A binder at this site on the FR47-like protein from Lachnoanaerobaculum had to complement chemically different surfaces at once: the polar backbone of a β-strand, exposed aromatic and aliphatic side chains, and charged groups scattered among them.

Target sequence: MKGHAHFFAWRDGEIIGDVSLSGLPRRMNHRAELGITVLKSEWNKGLGSRLLKMAIEYAKSHGIEIINLEVRSDNFRAIHVYEKFGFRKIGTSFAYFKIGDSYIDFDIIYLDLR

Starting binder sequence: NELDEEESIEEIKEYIRKKMKEEGESDSVIRFFGALLEERGIQTKAEAEELYEQMKEKFKNGKFIKVN

Here is the predicted structure of the unmutated complex.
């Protein structure tokens, strides 16, 4: 129950994006993981930032003190948005995904709301 | 090659679309989930099923925000 939320953005009967906040268990319940998806046709319209703001406000009002997420290291657009909201990089998880013979690195980032 | 373990994203989308229609999901939900599969780099039908099971309740019980 604590720290779990899922919001869907829609326009004209179509889902165009979402944001999720998933609280961690037991002694980690002051933390949550965040995920955002925005349809490519809706990029560069401020929707991602709007969803992120909503998730952060929800987290603050529900006792979440740390938000973390993993983002593709080459997703510079998303990383820029996260940095604008105060997220900081902890490190890189190399070869986080293996797709065929290719590897995709992910940055591990966090937001300290304390 | 003894086995082909990887599938095209198109094959995966079609497989999961049929499953989602059987579950009663709307075309909008199905379309959005397809985009999610691409974003997450899903490579197998099993991975798509796992993600759908995680998302199923959220599609049903999630909160919707209208965007102009």
């Amino acid at each position: 129950m604590k720290g779990h939320a899922h919001f869907f953005a829609w326009r004209d009967g179509e889902i165009i994006g979402d944001v999720s906040l998933s609280g961690l268990p037991r002694r980690m319940n002051h933390r949550a993981e965040l995920g955002i998806t925005v349809l490519k046709s809706e990029w560069n319209k401020g929707l991602g930032s709007r969803l992120l703001k909503m998730a952060i406000e929800y987290a603050k009002s529900h006792g979440i003190e740390i938000i973390n997420l993993e983002v593709r290291s080459d997703n510079f657009r998303a990383i820029h948005v996260y940095e604008k909201f105060g997220f900081r990089k902890i490190g890189t998880s190399f070869a986080y995904f293996k797709i065929g013979d290719s590897y995709i690195d992910f940055d591990i980032i966090y937001l300290d709301l304390r | 090659n003894e086995l082909d373990e990887e599938e095209s994203i198109e094959e995966i989308k079609e497989y999961i679309r049929k499953k989602m229609k059987e579950e009663g999901e709307s075309d909008s939900v199905i379309r959005f989930f397809g985009a999610l599969l691409e974003e997450r780099g899903i490579q197998t039908k099993a991975e798509a099923e796992e993600l759908y099971e995680q998302m199923k309740e959220k599609f049903k019980n999630g909160k919707f925000i209208k965007v102009n």

The starting 68-residue minibinder paired a short strand with the target backbone at F8 and W10, while its second and third helices covered neighbouring side chains. All structures and binding effects described here came from computation, with no experimental measurement. Each candidate was built from and compared with the template, the best design up to that point.

Candidate 1 carried V29→S/G62→D. In the binder's second helix, V29 lay against target I15, while loop residue G62 only grazed target H6 and F8. Predicted binding was sharply reduced, and no reliable complex emerged. Serine may have weakened a nonpolar contact, or aspartate may have strained a turn suited to glycine, but the effects could not be separated.

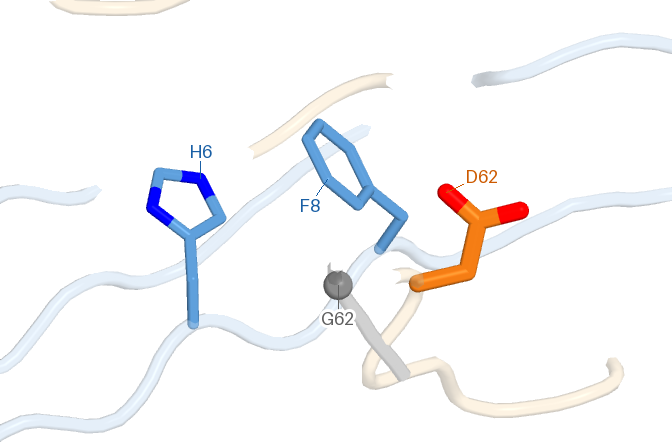
G62→D near target H6 and F8, overlaid on the template's pose, with the old side chain gray, the new one orange and target residues blue. Dashes in these pictures mark polar contacts in a single prediction; the text counts only contacts that most of the models share.

Candidate 2 made the replacement K63→T in the binder strand, where lysine contacted target F7 and formed a backbone hydrogen bond with target F8. Predicted binding was essentially unchanged, and the template stayed. Threonine kept both interactions and added a backbone bond to target H6, suggesting that this position worked mainly through its main chain.

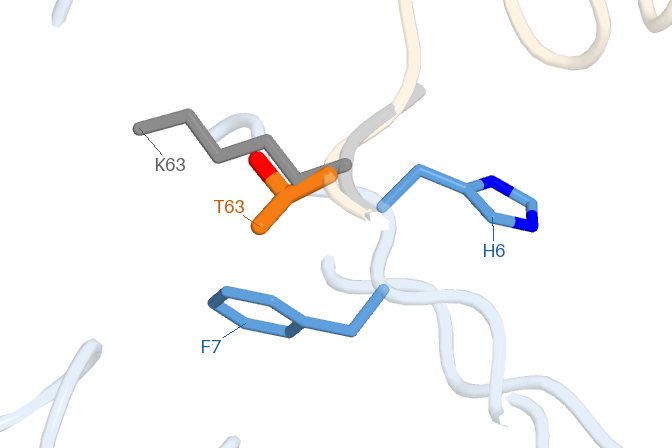
K63→T beside target H6 and F7.

Candidate 3 combined S28→A/I65→V. Helical S28 touched target E14 and hydrogen-bonded to the backbone of target I15; strand residue I65 touched target F7 and M54 and paired with the target backbone at F8 and W10. The candidate outperformed the template in silico and replaced it. A28 now rested on target W10, and V65 preserved the isoleucine's contacts. Binder A35 and E39 reached target L39, and E39 bonded to the backbone of target K40, although contacts from binder M55 to target H6 and binder V67 to target I16 disappeared. The helix may have seated better, but neither replacement could be credited alone.

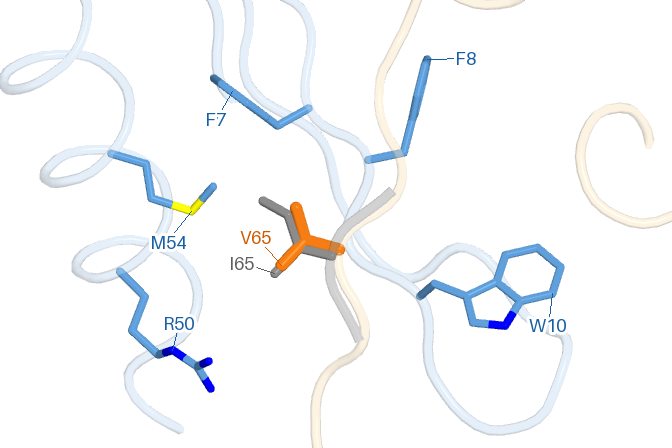
I65→V among target F7, F8, W10, R50 and M54.

In candidate 4, V29→K/F32→H altered the second helix, where V29 touched target I15 and F32 covered target I15, G17 and L39. This pair was expected to hurt binding. K29 scarcely reached I15, and H32 kept I15 and hydrogen-bonded to target D18 but left G17 and L39. Binder A35 and E39 also lost their new contacts. A polar bond apparently did not repay the loss of nonpolar coverage.

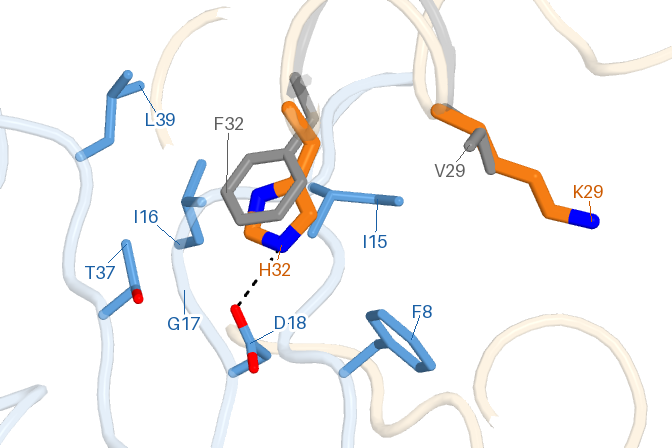
V29→K/F32→H with target I15, G17, D18, L39 and neighbouring residues.

Candidate 5 introduced R40→M at a binder helix position that hydrogen-bonded to target T37. It performed about as well as the template in silico and was not retained. Methionine made no lasting target contact, while binder V29 gained target F8 and binder K58 gained a backbone bond to target H6. The arginine's bond seemed dispensable, perhaps because water could replace it.

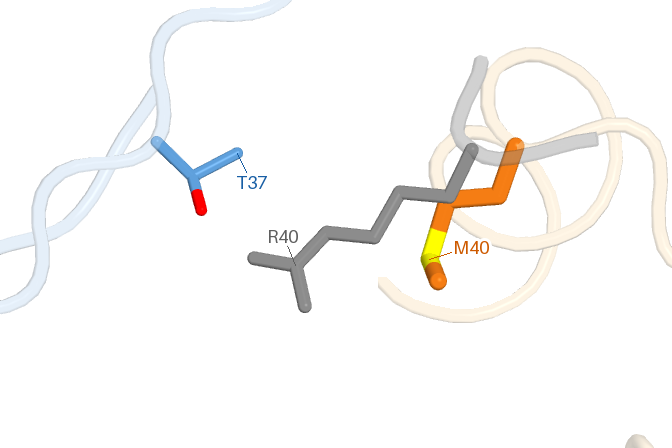
R40→M near target T37.

Candidate 6 tested L36→Y, one helical turn away, where leucine also lay against target T37. Predicted binding was reduced. Tyrosine touched the same residue, so the contacts did not explain the decline; a rigid ring may simply have fitted less comfortably.

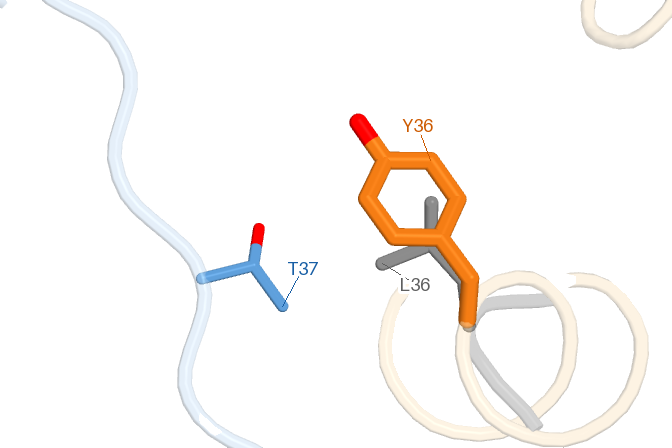
L36→Y beside target T37.

Candidate 7 carried A28→E/V67→Y. A28 rested on target W10, and V67, in the binder's terminal loop, bonded to the W10 backbone and touched target R50. The candidate underperformed in silico. Both new residues kept those interactions, with E28 adding target I15 and Y67 adding target L47. More contact was therefore no guarantee of improvement. Placing a carboxylate against nonpolar groups near target E14 may have been costly, although the tyrosine could equally have been responsible.

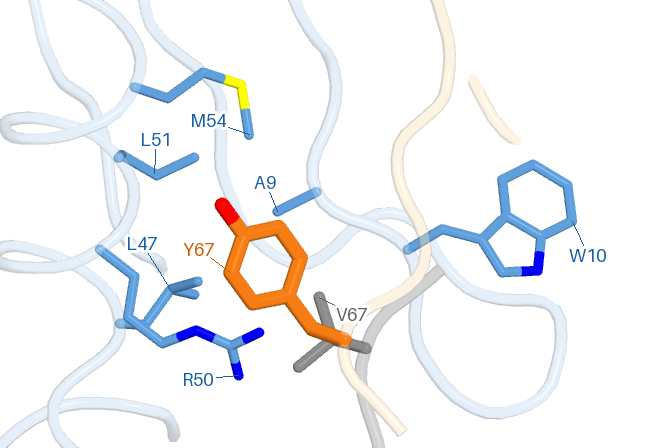
V67→Y with target W10, L47, R50 and nearby residues.

Candidate 8 made the single replacement F32→T, removing the ring that spanned target I15, G17 and L39. This was expected to hurt binding severely, and the binder could not be placed with confidence. Target G17 has no side chain, so a large flat ring probably filled space above it that threonine could not. The earlier histidine candidate was consistent with a need for both size and nonpolar character.

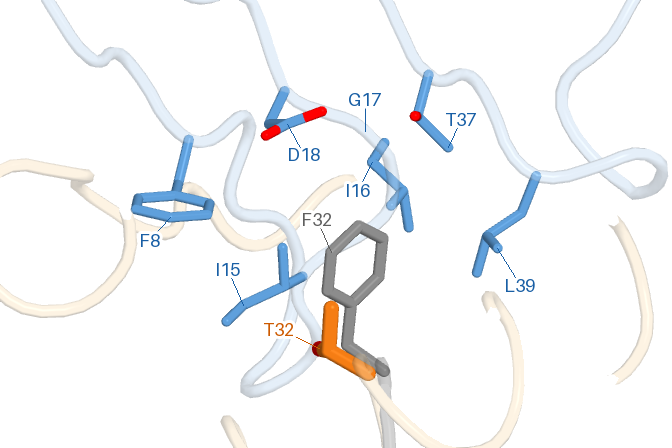
F32→T overlaid on the template's pose, near target F8, I15, G17 and L39.

In candidate 9, Q43→W changed a binder loop residue with no persistent target contact. Predicted binding remained about the same, and the template was kept. Tryptophan also found no steady partner, though binder F32 gained target F8. Hydrophobic bulk apparently offered little at this distance from the interface.

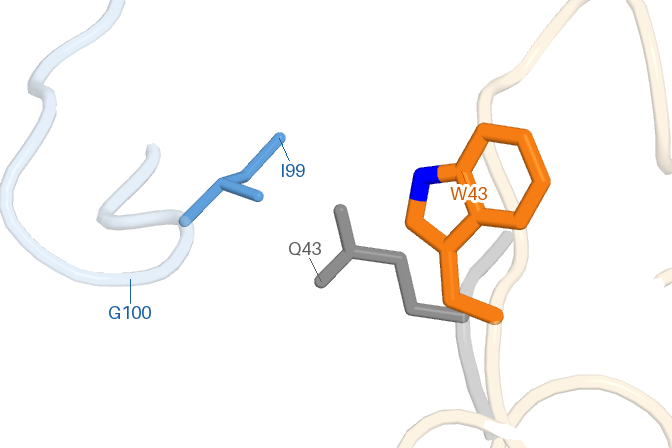
Q43→W with target I99 and G100.

Candidate 10 introduced F64→L in the binder strand, where phenylalanine sat against target F8, W10 and I15. Predicted binding improved, and this became the template. Leucine kept the same partners, while binder V29 and F32 gained target F8 and binder K58 formed a backbone bond to target H6. The smaller side chain may have let the helices settle closer, although each of these added contacts had also appeared in candidates that brought no gain.

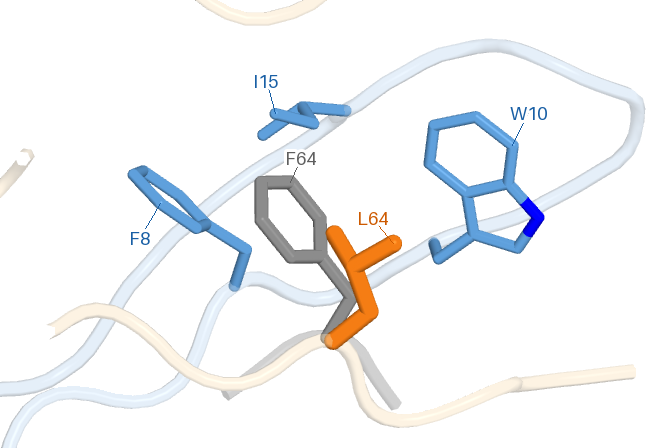
F64→L against target F8, W10 and I15.

Candidate 11 combined F59→Q/V67→Q. F59, in the third helix, lay on target H6 and F8, and V67 bonded to the target W10 backbone and touched target R50. The candidate underperformed by a wide margin in silico, yielding no dependable pose. Both replacements put polar amides in place of nonpolar groups, and either could have loosened the interface.

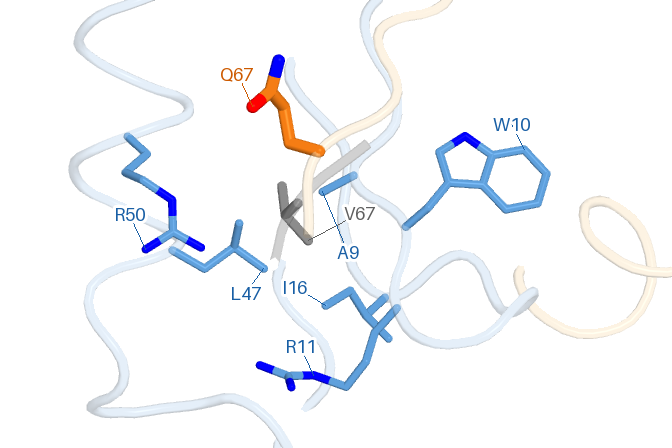
V67→Q near target A9, W10, R11 and R50.

Candidate 12 placed V67→Y/N68→Y at the binder's C-terminus. V67 held the same W10 and R50 contacts, while N68 only brushed target R11 and R50. A large reduction in predicted binding followed. Both tyrosines made only glancing contact, and the backbone bond from position 67 to target W10 vanished. So did the hydrogen bonds from binder R31, K58 and K63 to target G13, S20 and F8, respectively. Since Y67 had kept its backbone bond in candidate 7, the adjacent rings together may have disturbed the strand pairing.

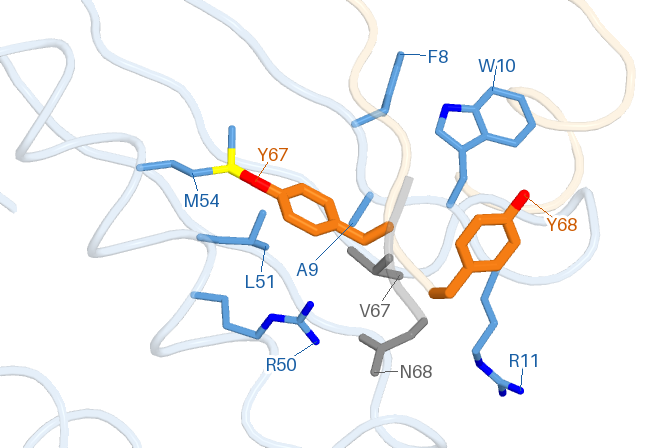
V67→Y/N68→Y near target F8, W10, R11 and R50.

Candidate 13 carried E39→D/F59→Y. Binder E39, in the second helix, touched target L39 and K40 and bonded to the K40 backbone; F59 lay on target H6 and F8. The pair was expected to help substantially and was adopted as the template. D39 gave up L39 but kept its other interactions and added a hydrogen bond from its own backbone to K40. Y59 preserved the aromatic contacts, and binder F32 gained target I16. The shorter acid may have drawn the helix toward the target loop, but its contribution was not isolated from the tyrosine's.

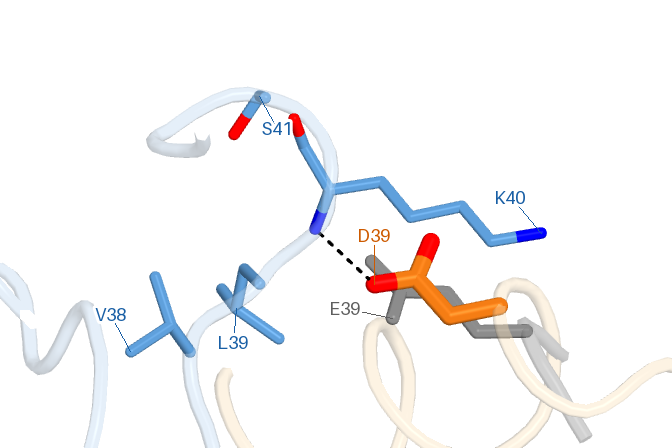
E39→D beside target V38, L39, K40 and S41.

Candidate 14 reversed a charge with K58→E. This third-helix lysine lay along target H6 and S20, hydrogen-bonding to S20 and, through its backbone, to H6. Predicted binding fell steeply, with no credible pose. Glutamate is shorter and cannot donate a side-chain hydrogen bond, so it probably could not reproduce the lysine's fit.

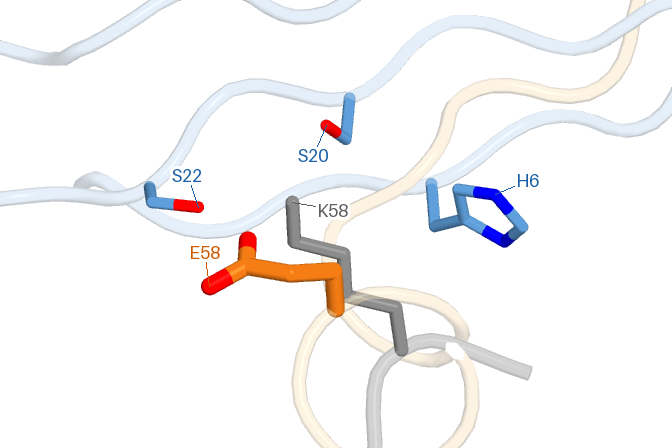
K58→E overlaid on the template's pose, near target H6, S20 and S22.

In candidate 15, A28→F/A35→W enlarged two residues of the second helix. A28 touched target W10 and I15, and A35 touched target L39. The candidate greatly underperformed in silico, and its placement was unreliable. Alanines already in contact with the target presumably left little room, so one or both rings may have forced the helix away.

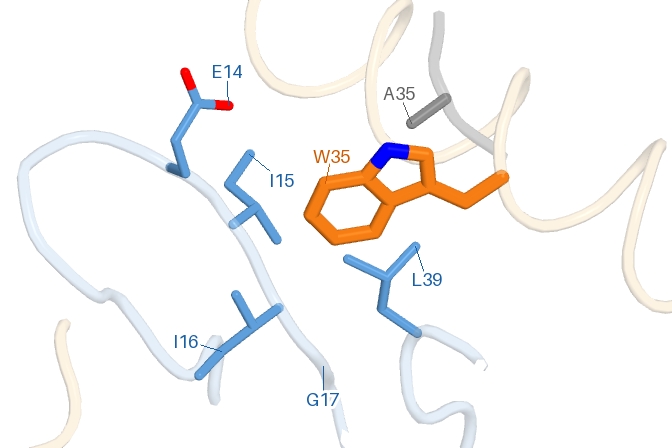
A35→W near target E14, I15, I16, G17 and L39.

Candidate 16 paired A28→V/L36→R. A28 lay on target W10 and I15, whereas L36 by now only skimmed target T37 and L39. Predicted binding showed no appreciable change, leaving the template in place. V28 added target E14, and R36 formed a salt bridge with target D18 and a hydrogen bond to T37. However, binder V29 lost target I15, and the bonds from binder R31 to target G13 and binder K58 to target H6 were lost. Gains and losses plausibly cancelled.

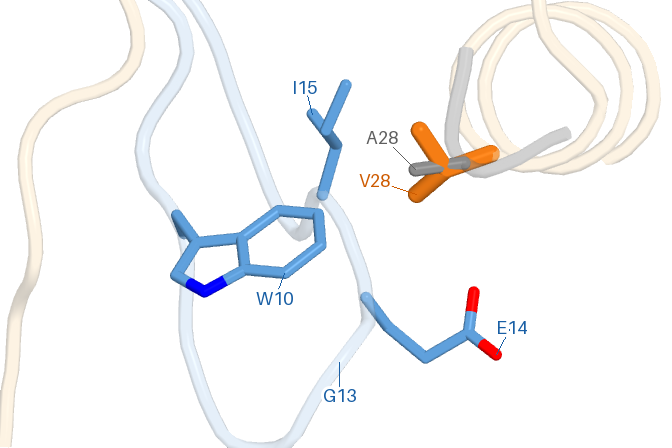
A28→V with target W10, G13, E14 and I15.

Candidate 17 introduced K58→Y/N68→Q, replacing the lysine that engaged target H6 and S20 and a terminal asparagine that hardly touched target R11. These replacements were expected to hurt binding badly, and no trustworthy complex was obtained. Given the glutamate result, loss of the lysine was the likelier cause, though the glutamine was not tested alone.

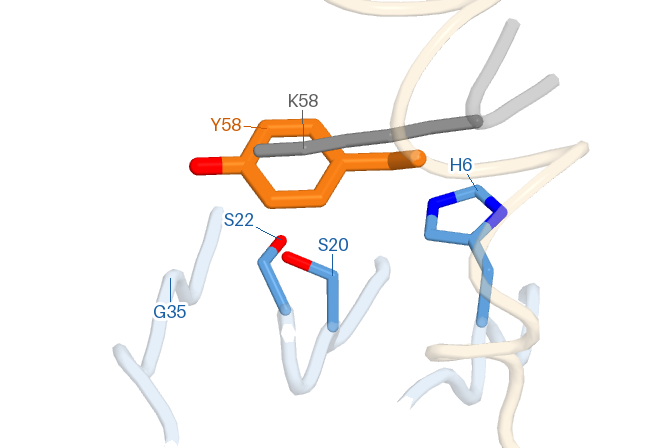
K58→Y overlaid on the template's pose, near target H6, S20, S22 and G35.

Candidate 18 made the replacement N61→Q in the third helix, where asparagine had only slight contact with target H6. Predicted binding was greatly reduced. Glutamine touched target H4 instead, which did not account for so large an effect. Asparagine may have supported the turn from the binder's helix into its strand.

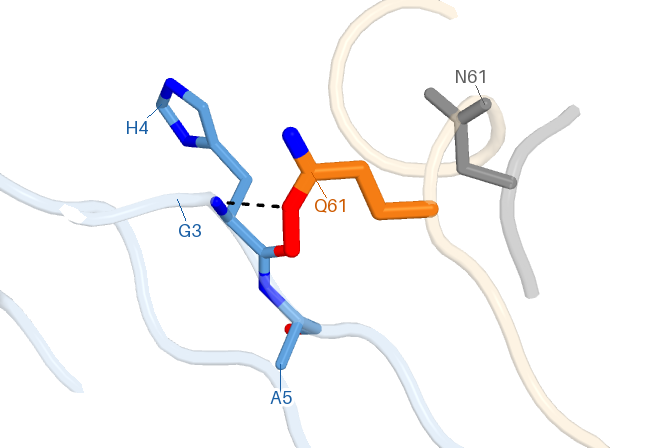
N61→Q near target G3, H4 and A5.

Candidate 13 was the best design overall, carrying S28→A/E39→D/F59→Y/F64→L/I65→V. It far outperformed the starting design in silico, and its interface was predicted with confidence.

Final binder sequence: NELDEEESIEEIKEYIRKKMKEEGESDAVIRFFGALLEDRGIQTKAEAEELYEQMKEKYKNGKLVKVN

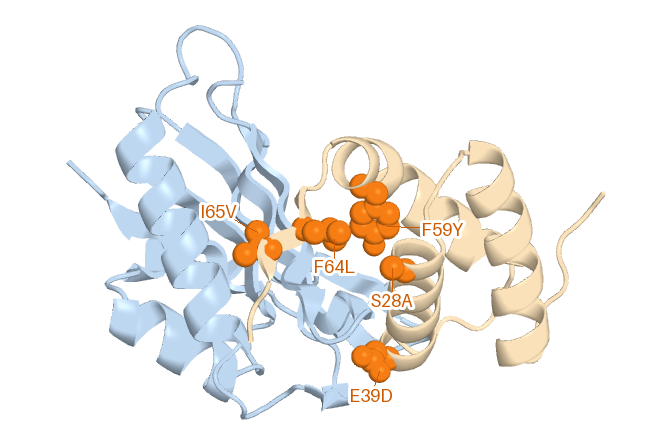
The final complex, with the target pale blue, the binder pale orange and side chains that differ from the start as orange spheres.

The predictions favored a binder whose residues 63, 65 and 67 paired backbone to backbone with target H6, F8 and W10, with nonpolar side chains over the adjoining patch. Phenylalanine at binder position 32 covered target F8, I15, G17 and L39, and leucine was preferred to phenylalanine at binder position 64, against target F8, W10 and I15. The best design also had small nonpolar residues at positions 28, 29, 35, 65 and 67 and an aromatic ring at 59, over target H6 and F8. Its polar anchors were K58 at target H6 and S20, D39 at target K40, and R31 in a salt bridge with target E14, although R31 was never varied.

The predictions disfavored shrinking F32, reversing the charge of K58, placing tyrosine at 36 and lengthening N61. Paired replacements also argued, less specifically, against polar residues at 29, 32 or 59, large rings at 28, 35, 58 or the C-terminus, and aspartate in place of G62. Binder positions 40, 43 and 63 tolerated the replacements tried, and extra contacts alone did not reliably improve predicted binding.